Side-chain replacements in a minibinder against a Bacteriovorax response regulatory domain-containing protein

Target sequence, possibly a single domain of the protein: MNVLVVDDEKDLADMLEEEIESRFMCRVDTASNGLDAFIMCQKHPYDLIISDHEMPIMKGSALIIGIRTRENLNQKTPIFMVTAFSADGLDSLPELDGVTFFKKPFKMEEFLRSIGKIIA

Starting binder, 77 residues: HHHHHHHLSEEEEEVIERFKQNKDINLEFLKRLLELLEEMIEEGKKNKKKYRKLKEDFVDEAIDLLKKVIEFKEENQ

Predicted starting complex, target first:
Amino acid sequence: MNVLVVDDEKDLADMLEEEIESRFMCRVDTASNGLDAFIMCQKHPYDLIISDHEMPIMKGSALIIGIRTRENLNQKTPIFMVTAFSADGLDSLPELDGVTFFKKPFKMEEFLRSIGKIIA
Amino acid sequence: HHHHHHHLSEEEEEVIERFKQNKDINLEFLKRLLELLEEMIEEGKKNKKKYRKLKEDFVDEAIDLLKKVIEFKEENQ
């Protein structure tokens, strides 16, 4: 099982990697911006992608639109989008179908249970 | 009067340099990535709300970054 965590806040990315790997039998890759994450998604299939929206170079919604484009290994991969703001307007785009939105702040145990439903 | 120079963030510059120096980053792969991003923008023009979102989400900046790396790799083949 392989999980990608995309977040420019290193402390949060490190915490998620540690919590996910300690709870699940999986490998966690991390990316600190949308372009790196997009490249990783072109090269590697993931079982789950967890992405923040607010990040440099390429924001999370543009990242998701890009990986849902044809000829992507992760075209149908489940995605959790984590954001401090409402996802209004994003849910009307067909590329974002099947994306689960989580609002910051979130309780870690509830988040991990949701991850378990996907990868466990 | 202001001439707005395109300012690369420190993070953008680091990504560009990493991509330029990495021999394992295939030129053909980068060109395919660029094509996908440009297609995403072009398709987005058909939907004003989607196009606005793509522009707000810095897709053009990612495109410009890829073009710089591709140009460098082509010159140093």

The site on this protein, from an unclassified Bacteriovorax, comprised a helical stretch with L35, D36, F38 and I39, a loop from M55 to K59, a helix bearing S61, A62 and I65, and nearby L90 and E95. All structures and binding effects were computed, and none has been tested experimentally. Each round made replacements in the parent, meaning the best binder up to that point.

Round 1. Against the target, the L36D and K53R form was predicted to perform worse than the parent. Binder L36 in helix 2 had grazed target Q42, and K53 in helix 3 had rested on target L90. The variant could not be placed reliably, so its contacts were unknown. Either a new acid in place of leucine or a bulkier cation beside L90 may have been unfavorable.

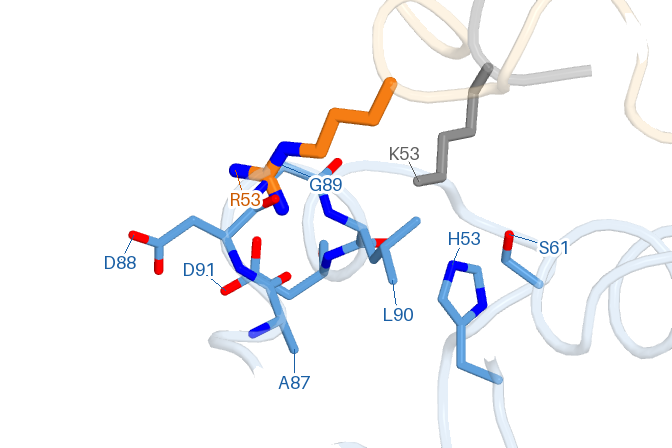
K53R overlaid on the parent's pose near target S61, D88 and L90, with the old side chain gray, the new one orange and target residues blue. Here and below, any dashes link polar atoms that lie close in one sampled model; a bond that most other predictions lack is treated as absent in the text.

Round 2. With E11R and L54K, predicted binding deteriorated. Binder E11 in helix 1 had lain against target P56, and L54 in helix 3 against target I65. No dependable binding geometry emerged. Lysine is costly to bury against isoleucine, although the charge reversal at position 11 could also have contributed.

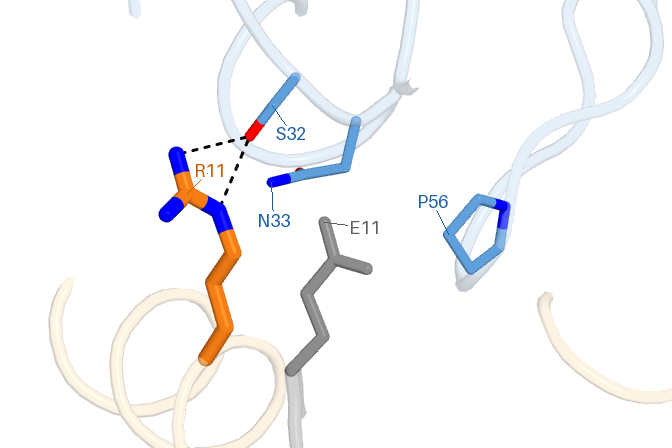
E11R beside target S32, N33 and P56.

Round 3. E56K with L66M was expected to weaken binding. Binder E56 in helix 3 had only brushed target K59, while L66 in helix 4 had met target L35. The modeled placement was uncertain. A lysine might have repelled K59, or flexible methionine might have fitted L35 less well than branched leucine.

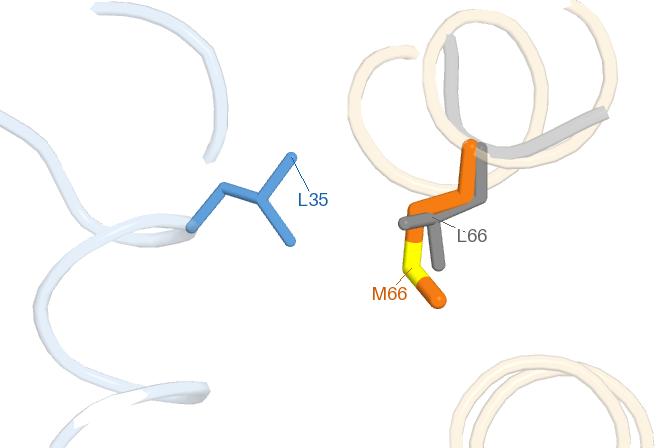
L66M superimposed on the parent's pose, next to target L35.

Round 4. With K50I and L66Q, affinity was predicted to decrease. Binder K50 in helix 3 had formed a salt bridge with target E95, which isoleucine cannot make, and glutamine put a polar amide at the position that had covered target L35. Without a trustworthy model of the complex, neither explanation could be preferred.

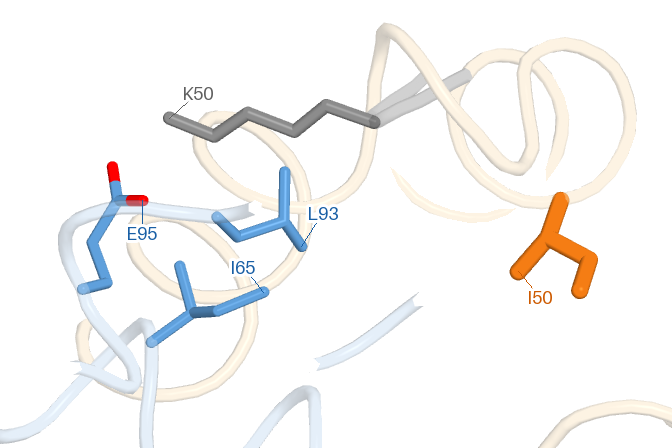
K50I laid onto the parent's pose, with target I65, L93 and E95.

Round 5. The F19Y and D57G form performed far better than the parent in the prediction, and both replacements were carried forward. In helix 1, Y19 kept the ring contacts with target L35 and I39 and added a hydrogen bond to target D36. In helix 3, G57 gave up the aspartate's hydrogen bonds to target S61 and A62 but retained the backbone-to-backbone bond with target K59. Binder K50 also settled against target I65 and E95. The tyrosine hydroxyl plausibly suited the acidic edge of a nonpolar patch, and glycine may have avoided burying a charge, but their contributions were not separated.

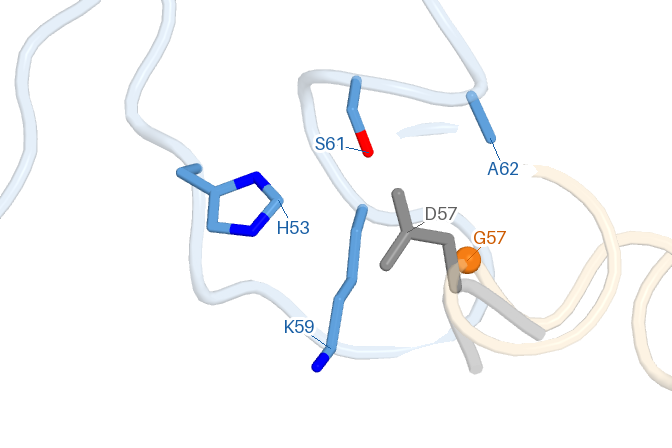
D57G among target H53, K59, S61 and A62.

Round 6. For F58M with L65E, computed binding deteriorated sharply. Binder F58, in a loop, had leaned on target K59, and L65 in helix 4 had spanned target L35 and I57. The variant had no well-defined position on the target. A carboxylate between those aliphatic side chains was the likelier cause, since methionine preserved the nonpolar character of position 58.

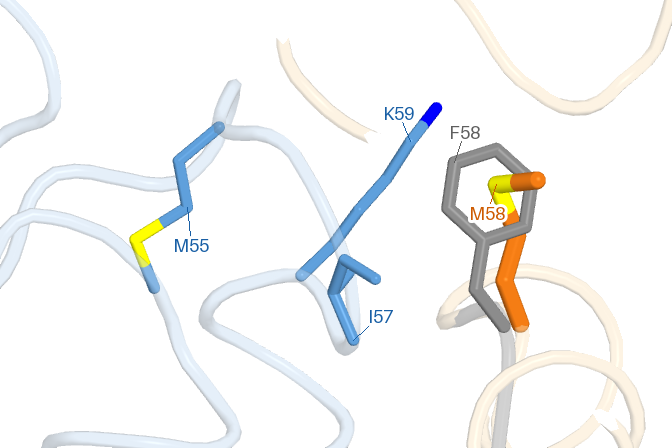
F58M near target M55, I57 and K59.

Round 7. E11N with Y19N was predicted to weaken binding greatly. Binder E11 had contacted target P56, and Y19 had both covered target L35 and I39 and hydrogen-bonded to target D36. The new contacts could not be established. Asparagine can donate a hydrogen bond, but it probably lacked the reach and nonpolar surface to stand in for tyrosine.

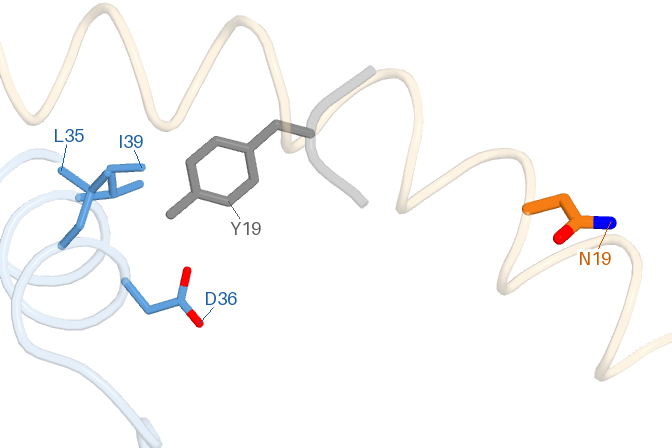
Y19N overlaid on the parent's pose beside target L35, D36 and I39.

Round 8. With L36R and G57L, expected affinity fell steeply. Binder L36 had made only marginal contact with target Q42, whereas G57 had bonded to the backbone of target K59. The modeled complex was too uncertain to interpret. Leucine may have crowded that close backbone approach, though the charge introduced at position 36 remained an alternative explanation.

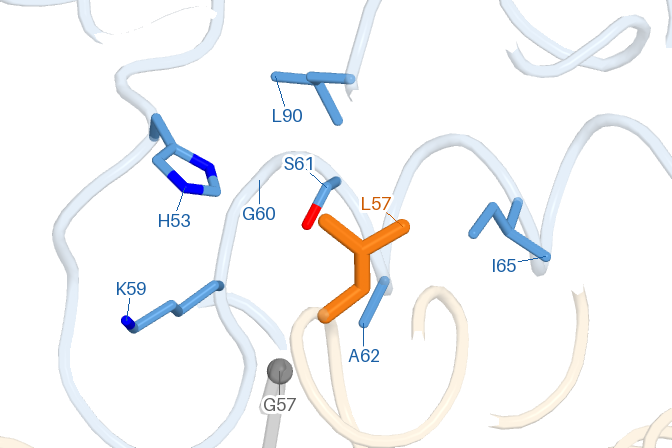
G57L superimposed on the parent's pose near target K59, G60, S61 and A62.

Round 9. The F58Q form was predicted to outperform the parent and took its place. Glutamine in this binder loop lay against target K59, as phenylalanine had, so the contacts did not explain the gain. A polar side chain may simply have been more comfortable beside a lysine. Made alone, this replacement indicated that the aromatic ring was dispensable.

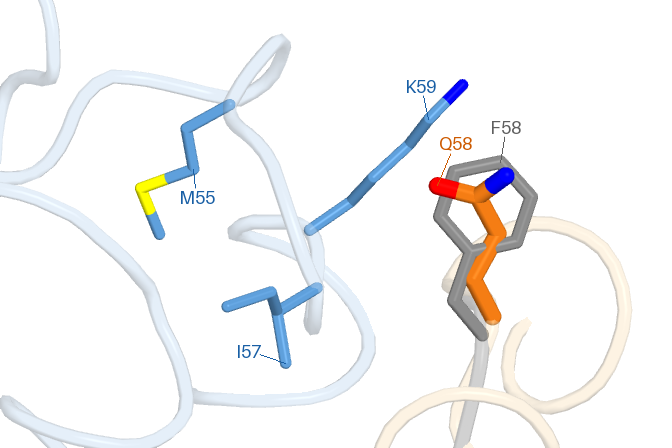
F58Q with target M55, I57 and K59.

Round 10. With I25L and K53V, predicted binding improved, and the pair was retained. In a binder loop, L25 reached target I39, where isoleucine had made no consistent contact. V53 gave up the lysine's hydrogen bond to the backbone of target D88, kept the contact with target L90, and added target S61 and I65. Binder A62 lost touch with target M58. Both replacements extended nonpolar contact, a plausible source of their joint benefit.

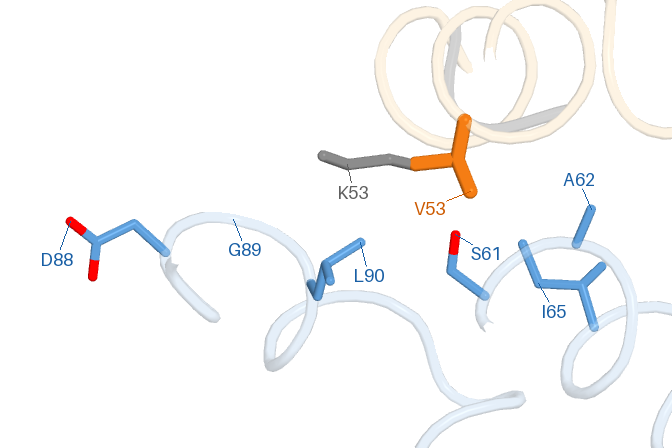
K53V among target S61, I65, D88 and L90.

Round 11. F29Q with G57W was expected to weaken binding severely. Binder F29 in helix 2 had lain across target I39, Q42 and K43, but glutamine merely skimmed K43. W57 kept the backbone bond to target K59 and spread over target H53, S61, A62, I65, L90 and L93, while binder L54 lost contact with target A62. The broader footprint either failed to offset the loss of F29 or was itself disruptive.

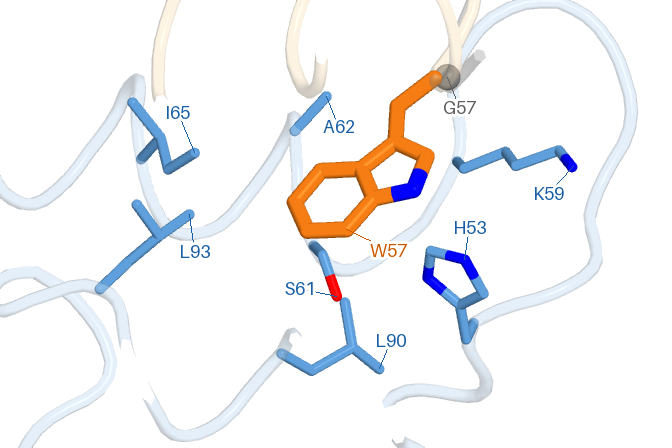
G57W surrounded by target H53, K59, S61, I65, L90 and L93.

Round 12. With E56D and Q58L, affinity was predicted to stay about level, and the parent was kept. Binder D56, like the glutamate, scarcely reached target K59. Q58 only grazed target M55, I57 and K59 in this parent, and leucine sat more firmly against the last two. Binder L36 and V53 also gained contact with target F38 and L93, respectively. Extra nonpolar contact thus brought no evident net benefit.

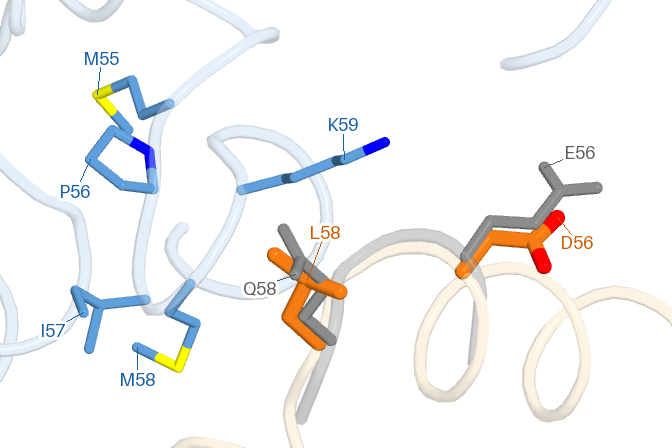
Q58L and E56D beside the target residues from M55 to K59.

Round 13. The F29L and L65R form performed far worse than the parent in the modeling. Binder L29 lost the ring's contacts with target I39 and Q42 and kept only a light touch on target K43. R65 still met target I57 but no longer target L35. Leucine thus failed to reproduce the reach of phenylalanine, and a charge again appeared ill-suited to position 65, although the two effects could not be apportioned.

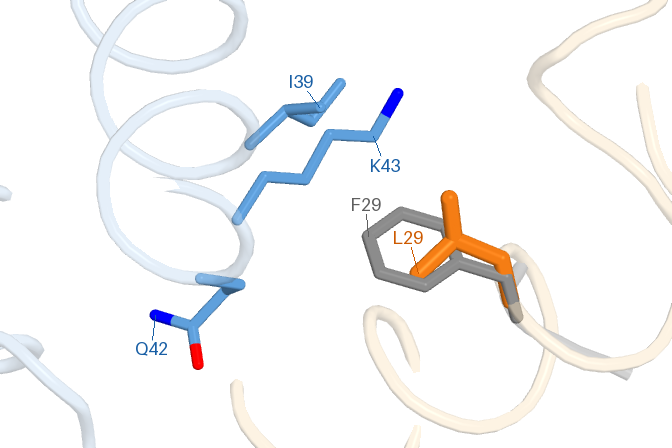
F29L opposite target I39, Q42 and K43.

Round 14. For D24Q with E56Y, computed binding held about steady, and neither was adopted. Binder loop position 24 remained at the fringe of target K43. Y56 moved into fuller contact with target K59 and hydrogen-bonded to target E54, while binder L37 picked up target M58. The tyrosine's interactions at the rim may have been worth little in competition with water.

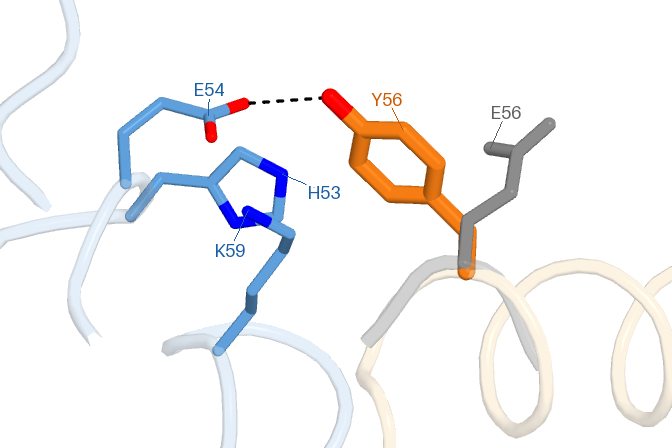
Y56 from the E56Y replacement, with target H53, E54 and K59.

Round 15. E39D with K50I was predicted to leave binding essentially unchanged, so the parent stood. The shorter D39 in binder helix 2 lost the salt bridge to target R70. I50 lost the bridge to target E95 but still touched that residue and target I65, and added target L93. Binder L36 gained contact with target F38, and binder L37 and A62 with target M58. The salt bridges appeared dispensable, or were offset by packing. This pointed toward L66Q as the liability in round 4, though the parent had since changed.

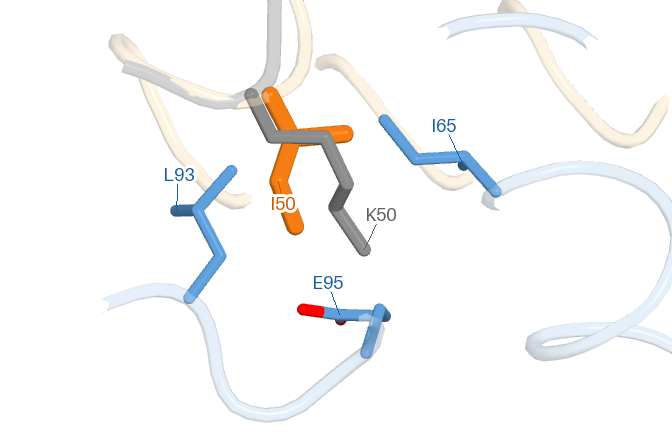
K50I near target I65, L93 and E95.

Round 16. With Y19S and M40Q, predicted affinity decreased greatly. Binder S19 made no lasting contact, forfeiting the tyrosine's packing with target L35 and I39 and its hydrogen bonding to target D36. In helix 2, M40 had covered target I65 and G66, whereas glutamine met target T69 instead. Binder L54 also lost target A62. A new salt bridge from binder R32 to target E71 evidently did not compensate for the lost nonpolar coverage.

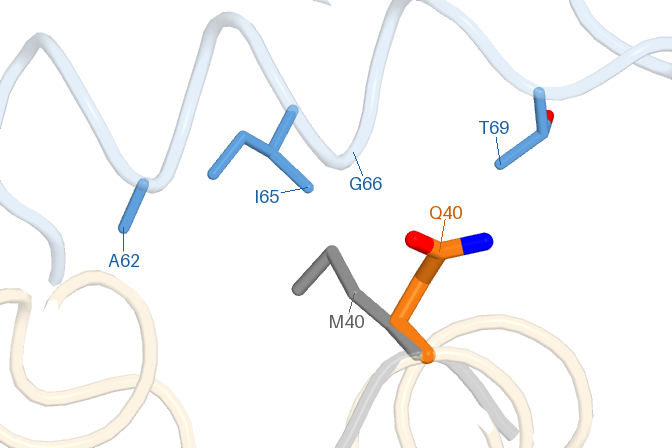
M40Q beside target A62, I65, G66 and T69.

The best design overall came from round 10 and carried F19Y, I25L, K53V, D57G and F58Q. It was predicted to bind far better than the starting binder, and its interface was modeled with confidence.

Final binder sequence: HHHHHHHLSEEEEEVIERYKQNKDLNLEFLKRLLELLEEMIEEGKKNKKKYRVLKEGQVDEAIDLLKKVIEFKEENQ

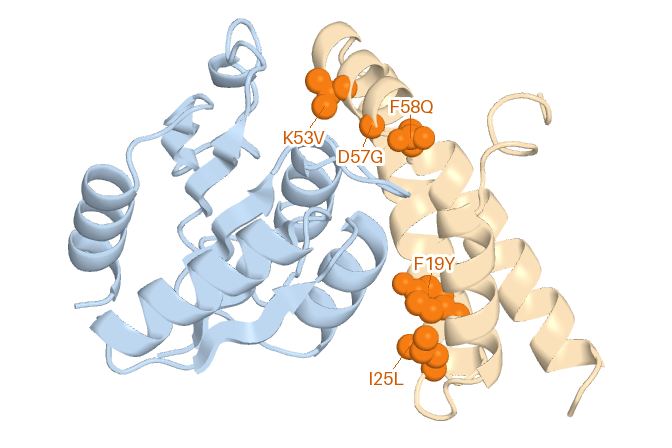
The final complex, with the target pale blue, the binder pale orange and side chains that differ from the start shown as orange spheres.

The predictions favored a binder that covered two largely nonpolar patches. Around target L35, F38, I39 and I57, they favored aromatic rings at binder positions 19 and 29, with Y19 also bonding to target D36, and leucines at 25, 65 and 66, supported by the untested V15, L33 and L37. Around target I65 and L90, they favored the nonpolar M40, V53 and L54. Between the patches, the preferred arrangement was glycine at 57, bonded to the backbone of target K59, followed by glutamine rather than phenylalanine. Binder positions 24, 39, 50 and 56 tolerated some change without predicted gain. The changes to avoid were charges at 54 or 65, polar residues at 40 or 66, loss of either aromatic ring, and bulk at 57. Because nearly all replacements were made in pairs, these preferences for individual positions remained inferences.